Interviewer: One lysine on a helix of the target stands out, because a binder aspartate meets it charge to charge. The target is a DUF1320 domain-containing protein from Opitutaceae, and the sequence may be one domain of it.
Target sequence: MQWITLTAADLNDYLLAKQMEALRTKALAAGQADPFGPVAVDVVNKVRSYIASNTANRVSATPLAIPPELKIDTCYLIIAPMLGRLGIDLTKDQSEAVARAYSTLIGLRDKKLLVSMPDDPVEPDVQPESAPGFWGSDEKIPL
The binder is a nanobody, numbered sequentially along its chain rather than by an antibody scheme.
Starting binder sequence: DVQLQASGGGSVQAGGSLRLSCVASQNIFGDAYAGWYRQVPGSQRERVALIFLNSIYYAGSVEGRFTISRDNAKNSIYLQMNNLKPEDSAVYYCRAIFRRDYWGQGTQVTVSS

In silico complex, binder last:
């Protein structure tokens, strides 16, 4: 399965028109850089860590890629801090969607849910019981 | 199921300080959308401060005087309230959105002139 990388436009389907307008105008008027990039990095890395906590899953080797089936959940997790940063409340429906996104992530961590296998999976960090003194003779490099 | 317990309220003279604590029964604050709200009887609940990952928000009326913080080892968030004013008098609630929208019981803050 091709995993996806989110863009700021992906959030639009999950925002009210007035929230979209506020994000565009208030962030720019404050002279701040668009916060989407840093916020998305924080959230997506958290989502990927939940996926990786279940060894039956693999994350994509593509940085910041997520499974397509987690797009909506991840969008809501990004929207919450972006709106909160500007003092804009979540609607009741948005708050419930954030809560459902967490329930999904906990289900992944509790091994109750699987995600689609990426086309470029990162190998799990499974090391043979490596000898601590495994150093080269003349070249004593740790491997 | 998560329970939130807020504490640290009390009476203080104007210009004084208080520190509110909110302890969660589970370790959620590293991930949760969380913060502090306050309510004066007869009014709507007002958002005071929020914290989520690396994002923090303060209401304009408290910015520069109040500081939200998080200690994940203690399953807690805090609200340090400095230079308190009579208009800060309210019941303060902590809130977290995780698997559900959780609210703590209130803690009363009373600031006398």
């Amino acid at each position: 399965m091709q995993w996806i990388t989110l863009t700021a436009a992906d959030l639009n389907d999950y925002l009210l028109a007035k929230q979209m307008e506020a994000l565009r105008t208030k962030a720019l008027a404050a002279g701040q850089a668009d916060p989407f990039g840093p916020v998305a990095v924080d959230v997506v890395n958290k989502v990927r860590s939940y996926i990786a906590s279940n060894t039956a899953n693999r994350v994509s080797a593509t940085p910041l890629a997520i499974p397509p089936e987690l797009k909506i959940d991840t969008c809501y997790l990004i929207i919450a801090p972006m709106l909160g940063r500007l003092g804009i409340d979540l609607t009741k429906d948005q708050s419930e969607a954030v809560a459902r996104a967490y329930s999904t992530l906990i289900g992944l961590r509790d091994k109750k849910l699987l995600v689609s296998m990426p086309d470029d999976p990162v190998e799990p960090d499974v090391q043979p019981e490596s000898a601590p003194g495994f150093w080269g003779s003349d070249e004593k490099i740790p491997l | 199921d998560v329970q939130l317990q807020a504490s640290g309220g009390g009476s203080v003279q104007a210009g004084g300080s208080l520190r509110l604590s909110c302890v969660a029964s589970q370790n959620i604050f590293g991930d949760a959308y969380a913060g502090w709200y306050r309510q004066v009887p007869g009014s709507q609940r007002e958002r005071v401060a929020l914290i989520f990952l690396n994002s923090i928000y303060y209401a304009g009326s408290v910015e520069g005087r109040f500081t939200i913080s998080r200690d994940n080892a203690k399953n807690s968030i805090y609200l340090q309230m400095n230079n308190l004013k009579p208009e800060d008098s309210a019941v303060y609630y902590c809130r977290a959105i995780f698997r559900r929208d959780y609210w703590g019981q209130g803690t009363q803050v009373t600031v006398s002139s």
Which lysine is it, and what surrounds it?

Designer: It is the target's Lys46. The binder's Asp31, in CDR1, forms a salt bridge with it and a hydrogen bond to the target's Tyr50, while Asp31's backbone hydrogen-bonds to the target's Tyr102. Nearby, the target offers an acid, Asp42, and a nonpolar patch around Ala80 and Pro81. Further along lie Arg85, Gly87 and Asp89, where the binder's framework Arg47 bridges to Asp89 and hydrogen-bonds to the backbone of Gly87. All of this, structures and outcomes alike, is computed by a structural model: likely, but measured by nobody.

Interviewer: The starting design is the incumbent, then. The first candidate carries Y57D, in CDR2. What is your best estimate: does it strengthen, weaken or preserve binding?

Designer: It weakens binding, and by a large margin, in this prediction. The incumbent stays. Tyr57 lies against the target's Gly84, Arg85, Leu86 and Gly87; Asp57 keeps only Arg85. Arg47 also loses its salt bridge with the target's Asp89. Aspartate's charge is opposite to that of Arg85, but the likely problem is that so small a side chain cannot cover what the tyrosine covered.

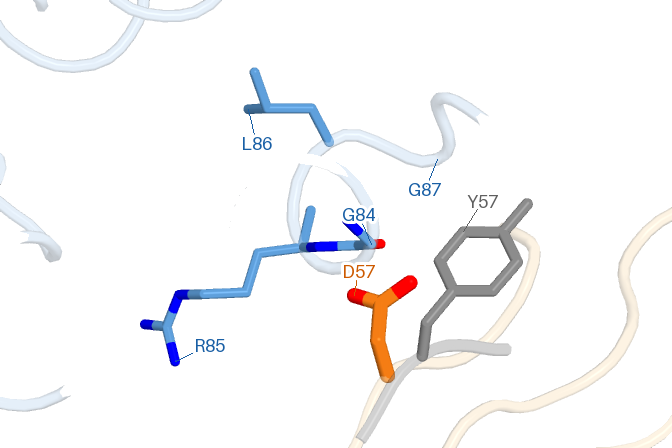
Close-up of Y57D, with the old side chain in gray, the new one in orange and the target's Gly84, Arg85, Leu86 and Gly87 in blue. These views use one predicted model apiece and draw its polar contacts as dashes; only those that persist from model to model count as bonds in the text.

Interviewer: Next is Y33R/F52V, pairing a CDR1 substitution with one in CDR2. Compared with the incumbent, which is expected to bind more tightly?

Designer: The incumbent, by a wide predicted margin, so it stays. Tyr33 touches the target's Ala80 and Leu90, and Phe52 rests on Pro81. The model cannot place this candidate reliably, so there are no new contacts to read. A positive charge facing Ala80 and Leu90 is a plausible cause, but the pair cannot be separated.

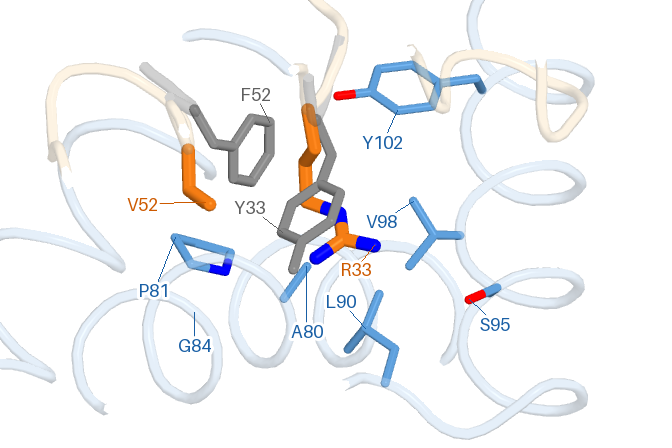
Close-up of Y33R/F52V, laid onto the earlier design's pose, with the target's Ala80, Pro81, Leu90 and Tyr102 among the residues drawn.

Interviewer: Then Y33F, alone. Can I order it without worrying about losing binding?

Designer: No, binding is predicted to drop, plainly though not drastically. The incumbent stays. Phe33 still meets the target's Ala80 but gives up Leu90, and the binder's Ile97 loses its contact with Ser95. Phenylalanine is tyrosine without the hydroxyl, so that polar group probably matters here, even though no hydrogen bond from it is seen.

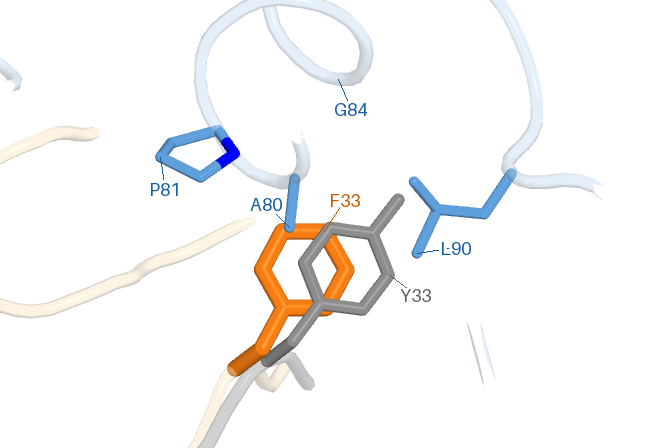
Close-up of Y33F, with the target's Ala80, Pro81, Gly84 and Leu90.

Interviewer: The next candidate is D31T/A32L, two neighbors in CDR1. Stronger, weaker or the same?

Designer: Much weaker, by this estimate, and the incumbent stays. Asp31 is the residue that holds Lys46 and Tyr50, while Ala32 only grazes Tyr102. No trustworthy placement emerges for the new pair. Threonine has no charge to offer Lys46, which probably hurts, though the bulkier leucine may share the blame.

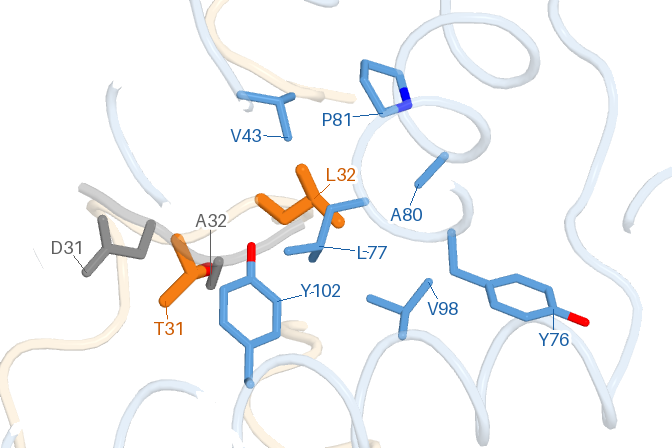
Close-up of D31T/A32L, laid onto the earlier design's pose, with the target's Val43, Ala80, Pro81 and Tyr102 among the residues drawn.

Interviewer: Now F52I/Y57V, both in CDR2. Set against the incumbent, which should bind better?

Designer: The incumbent does, in the prediction; the loss is plain, and nothing is carried forward. Ile52 keeps Phe52's contact with the target's Pro81 and adds Ala80. Val57 retains Gly84 and Arg85 but loses Leu86 and Gly87. Between them, the binder's Leu53 lets go of Asp42 and Val43. Valine's smaller size probably costs coverage at position 57, though the pair hides each share.

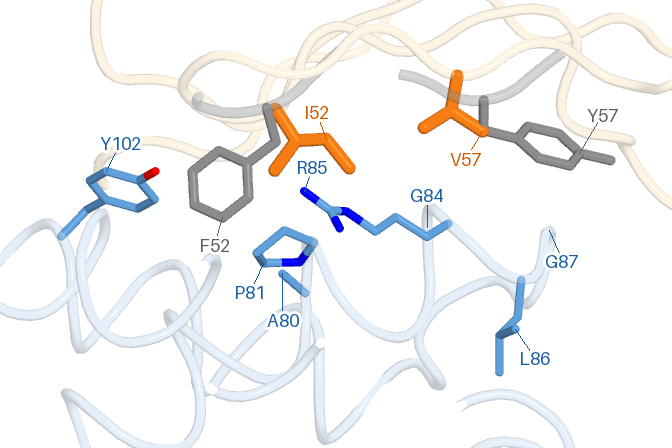
Close-up of F52I/Y57V, with the target's Ala80, Pro81, Arg85, Leu86 and Gly87 among the residues drawn.

Interviewer: Y33R returns, this time with L53F. Is that one safe to order?

Designer: No, a large drop is predicted, and the incumbent stays. Tyr33 has its contacts with Ala80 and Leu90, and Leu53 sits against the target's Asp42, Val43 and Lys46. Again the model settles on no dependable arrangement. Arginine's charge suits the nonpolar surface beside position 33 poorly, I infer, but L53F is untested by itself.

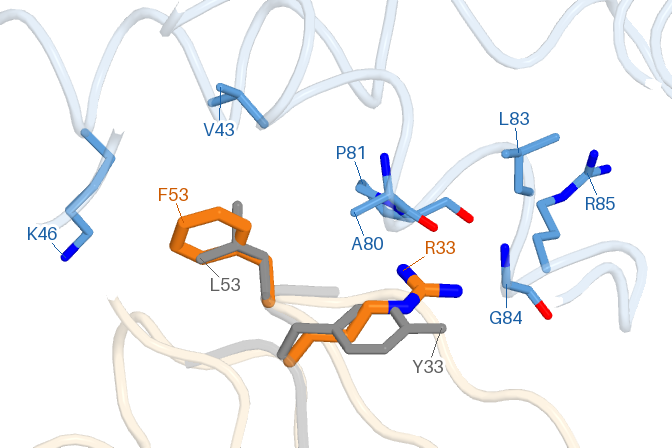
Close-up of Y33R/L53F, laid onto the earlier design's pose, with the target's Val43, Lys46, Ala80 and Pro81 among the residues drawn.

Interviewer: What about F52Y/N54G, again in CDR2? Your best estimate of its effect?

Designer: It weakens binding greatly, by this estimate, leaving the incumbent in place. Phe52 leans on Pro81, and Asn54 hydrogen-bonds to the target's Asp42. The candidate's own contacts are too uncertain to describe. Glycine has no side chain with which to replace that hydrogen bond, a likely part of the loss; F52Y's share is unknown.

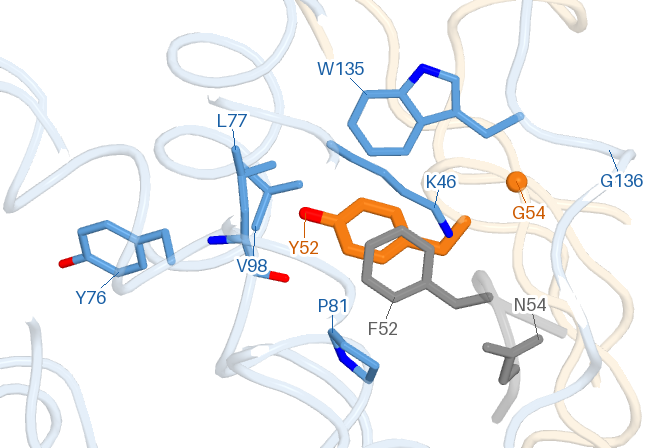
Close-up of F52Y/N54G, with the target's Lys46, Leu77, Pro81 and Val98 among the residues drawn.

Interviewer: The same two positions change in F52H/N54R. Which is predicted to bind more tightly, this candidate or the incumbent?

Designer: The F52H/N54R candidate, by a plain predicted margin, and it becomes the incumbent. His52 keeps Pro81 and adds a hydrogen bond to the target's Tyr102. Arg54 exchanges Asn54's hydrogen bond to Asp42 for a salt bridge with that same residue. The binder's Ser55 also comes up against Arg85. Opposite charges at Asp42 probably help, but the gain belongs to the pair.

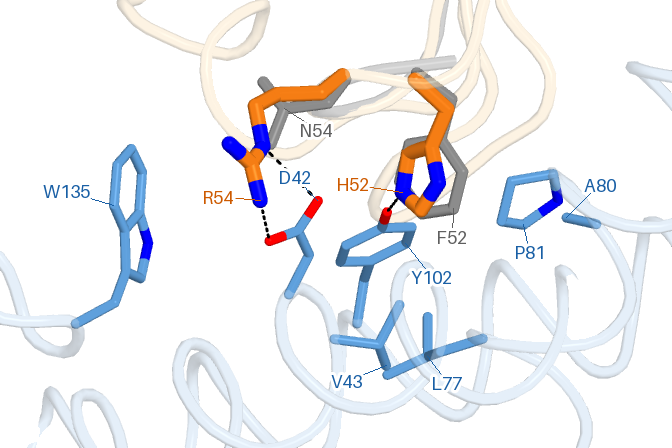
Close-up of F52H/N54R, with the target's Asp42, Ala80, Pro81 and Tyr102 among the residues drawn.

Interviewer: Working from that new incumbent, D31A/Y33F changes CDR1. Can it be ordered without fear of losing binding?

Designer: No, binding is expected to fall steeply, and the incumbent stays. Asp31 has its salt bridge with Lys46 and its hydrogen bond to Tyr50; Tyr33 has Ala80 and Leu90. The new contacts cannot be read with any confidence. Alanine can supply neither the charge nor the side-chain hydrogen bond, which probably accounts for some of the loss, alongside Y33F.

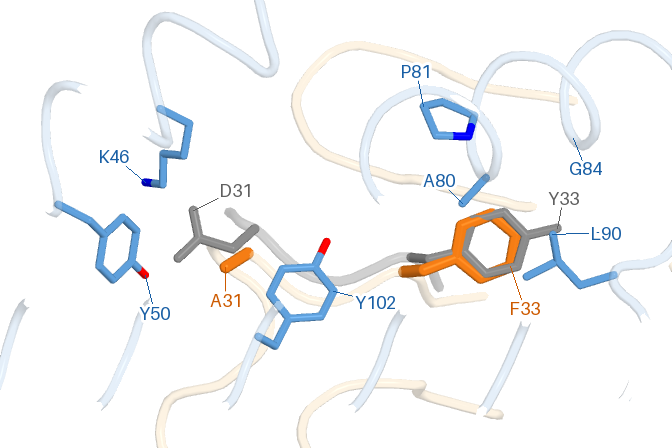
Close-up of D31A/Y33F, with the target's Lys46, Tyr50, Ala80 and Leu90 among the residues drawn.

Interviewer: Moving to CDR3, the candidate is F98W/R99A. Does it strengthen, weaken or preserve binding?

Designer: It strengthens binding, plainly, in the prediction, and it is the new incumbent. Trp98 holds the same target residues as Phe98, Tyr102 and Ile106. Arg99's contact with Ile106 shrinks to light touches from the binder's Ala99. Elsewhere, the binder's Arg95 gains a hydrogen bond to the target's Ser95. Tryptophan's larger aromatic surface may help, but the two substitutions are never separated.

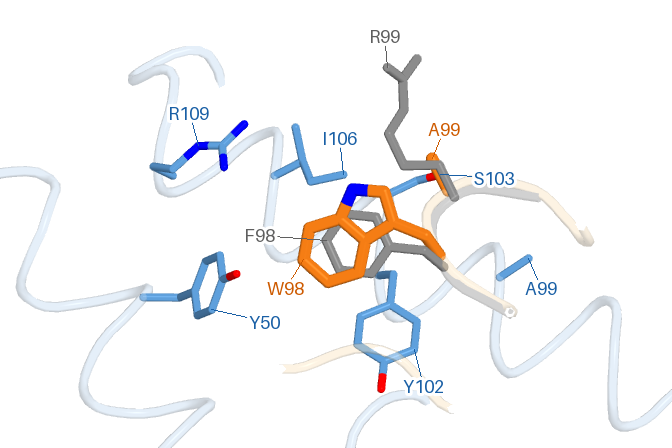
Close-up of F98W/R99A, with the target's Ala99, Tyr102, Ser103 and Ile106 among the residues drawn.

Interviewer: Next, Y33K/H52R, spanning CDR1 and CDR2. Which comes out ahead, this or the incumbent?

Designer: The incumbent, by a large predicted margin, so it is kept. Tyr33 touches Ala80 and Leu90, while His52 pairs its Pro81 contact with the hydrogen bond to Tyr102. The candidate has no pose firm enough to interpret. Two added positive charges probably sit badly against this largely nonpolar patch, though neither is tried alone.

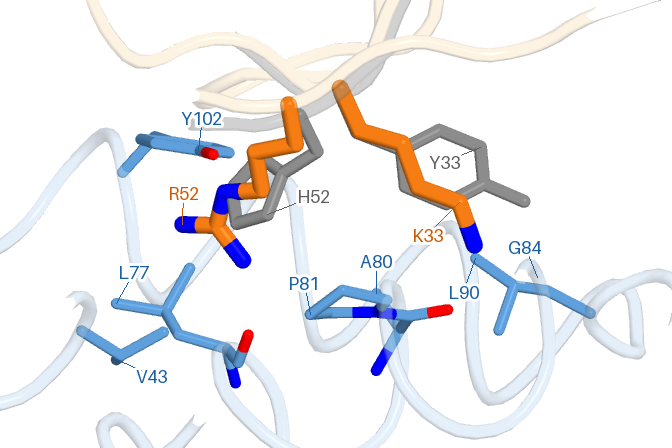
Close-up of Y33K/H52R, laid onto the earlier design's pose, with the target's Ala80, Pro81, Leu90 and Tyr102 among the residues drawn.

Interviewer: A32V/R95K joins CDR1 to the base of CDR3. Is it a safe order?

Designer: No, a large loss of binding is predicted, and the incumbent remains. Val32 merely grazes Tyr102, as Ala32 does. Arg95 has a salt bridge with the target's Asp89 and a hydrogen bond to Ser95; Lys95 keeps no lasting contact. Arg47 also loses its hydrogen bond to the backbone of Gly87, and Ile97 its contact with Ser95. Lysine is positive too, so charge alone is apparently not enough at position 95, with the caveat that A32V came along.

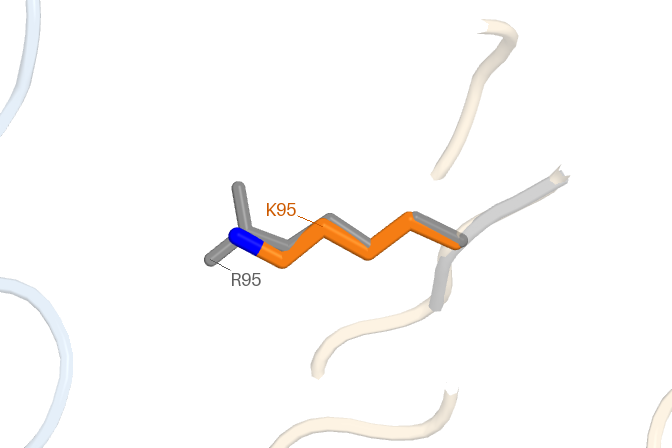
Close-up of R95K, the old binder laid onto the new pose, with no target residue close enough to be drawn.

Interviewer: Now R100G, a lone CDR3 substitution. What is your estimate?

Designer: It weakens binding, plainly, in the prediction, so the incumbent stays. Both Arg100 and Gly100 make only slight contact with the target's Ala99. The contacts therefore do not explain the result.

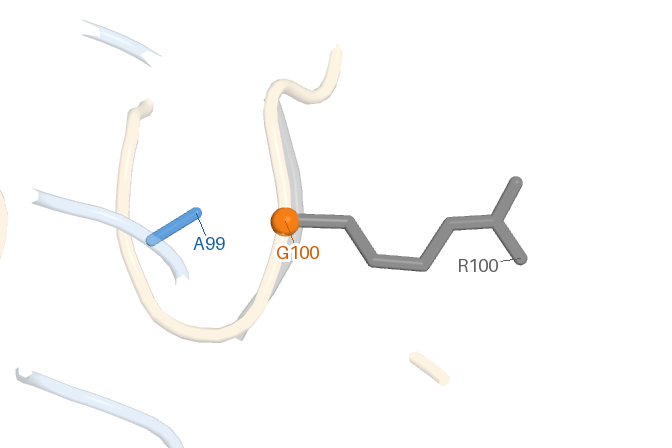
Close-up of R100G, with the target's Ala99.

Interviewer: S55Y is next, alone in CDR2. Does it or the incumbent bind more tightly?

Designer: The S55Y candidate, plainly, by prediction, and it takes over as the incumbent. Ser55 just skims the target's Val39 and Pro81. Tyr55 settles against Val39 and Arg85 and hydrogen-bonds to Asp42, while His52 gains Ala80. There are costs: Leu53 loses Asp42 and Val43, and Arg47 touches Asp89 less closely. A large side chain that is both aromatic and polar seems to suit this mixed surface.

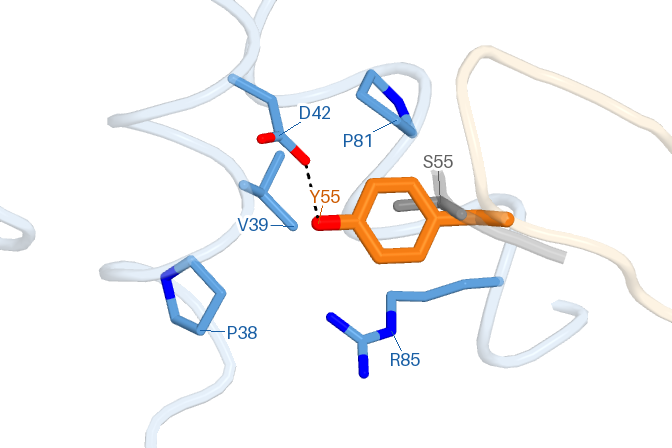
Close-up of S55Y, with the target's Pro38, Val39, Asp42, Pro81 and Arg85.

Interviewer: From there, Y55R/D101E. Can I order that without worry?

Designer: No, binding is predicted to drop sharply, and the incumbent stays. Arg55 forms a salt bridge with Asp42, hydrogen-bonds to the backbone of Pro38 and touches Pro38 and Val39, but it gives up Arg85. His52 loses Ala80. In CDR3, Asp101 only skims the target's Ser95, and Glu101 has no stable contact. Arginine would repel the like-charged Arg85, one possible reason, though D101E may contribute.

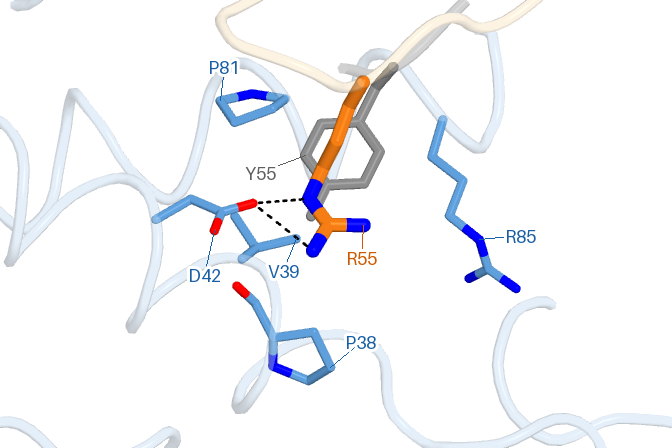
Close-up of Y55R, with the target's Pro38, Val39, Asp42, Pro81 and Arg85.

Interviewer: Y57W returns to the position of the first candidate. Stronger, weaker or unchanged?

Designer: It preserves binding, by this estimate; with no predicted advantage, it is not carried forward. Trp57 covers Arg85, Leu86 and Gly87 just as Tyr57 does. Small gains appear elsewhere, including Tyr55 against Pro81 and a hydrogen bond from the backbone of the binder's Ala99 to Ser103, without improving the prediction. One large aromatic seems to stand in for another.

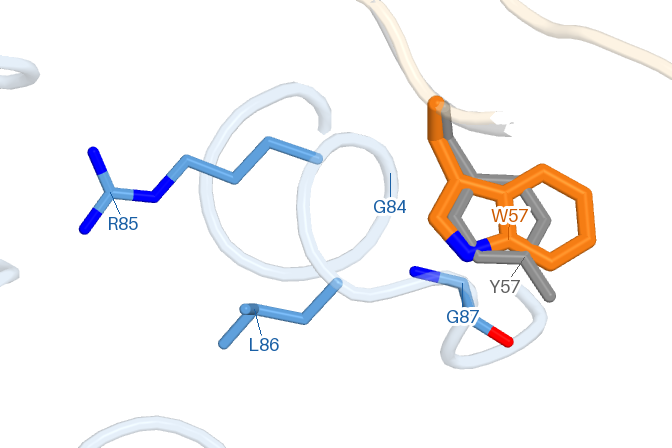
Close-up of Y57W, with the target's Gly84, Arg85, Leu86 and Gly87.

Interviewer: And Y55L/Y57R, against the incumbent?

Designer: The incumbent is predicted to bind more tightly, by a plain margin, and it stays. Leu55 reaches Pro81, Gly84 and Arg85 but loses Val39 and the hydrogen bond to Asp42. Arg57 hydrogen-bonds to the backbone of Arg85 but leaves Leu86 and Gly87. New hydrogen bonds from the binder's Tyr33 and Tyr37 to Asp89 do not make up for this. Leucine's inability to hydrogen-bond through its side chain is a likely factor, though the pair is unresolved.

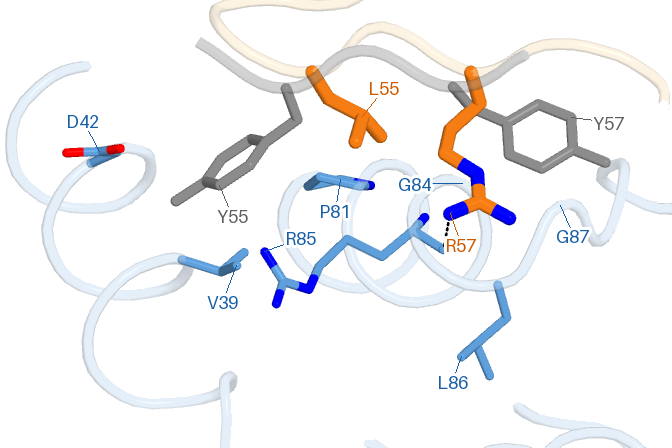
Close-up of Y55L/Y57R, with the target's Val39, Asp42, Pro81, Arg85 and Leu86 among the residues drawn.

Interviewer: Which design stands as the overall best?

Designer: The one that S55Y produces, which also carries F52H/N54R and F98W/R99A. It is predicted to bind far better than the starting design.
Final binder sequence: DVQLQASGGGSVQAGGSLRLSCVASQNIFGDAYAGWYRQVPGSQRERVALIHLRYIYYAGSVEGRFTISRDNAKNSIYLQMNNLKPEDSAVYYCRAIWARDYWGQGTQVTVSS

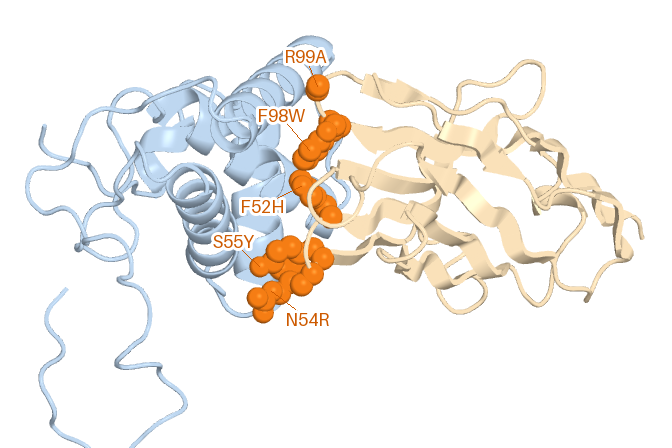
The whole final complex, with the target in pale blue, the binder in pale orange and the side chains that differ from the start as orange spheres.

Interviewer: So what does this target want from a binder?

Designer: The predictions favor an acid at position 31, facing Lys46 and Tyr50; both replacements fail, though each has a partner. Position 33 favors tyrosine: phenylalanine alone is worse, and candidates with arginine or lysine there fare worse still. At 52, histidine serves Pro81 and Tyr102 well, but only alongside N54R, whose arginine answers Asp42.

Position 55 gives the clearest gain, since S55Y acts alone: a large, polar aromatic between Val39, Asp42 and Arg85. Position 57 needs a broad aromatic over Arg85, Leu86 and Gly87, and tyrosine and tryptophan look interchangeable. In CDR3, tryptophan at 98 with alanine at 99 is favored as a pair, and arginine at 95 looks worth keeping.

What to avoid, as the predictions have it, is a positive charge at 33, a small or charged side chain at 57, and the loss of Arg100, for reasons the contacts do not show. Where substitutions came together, single changes would be needed to divide the credit or blame.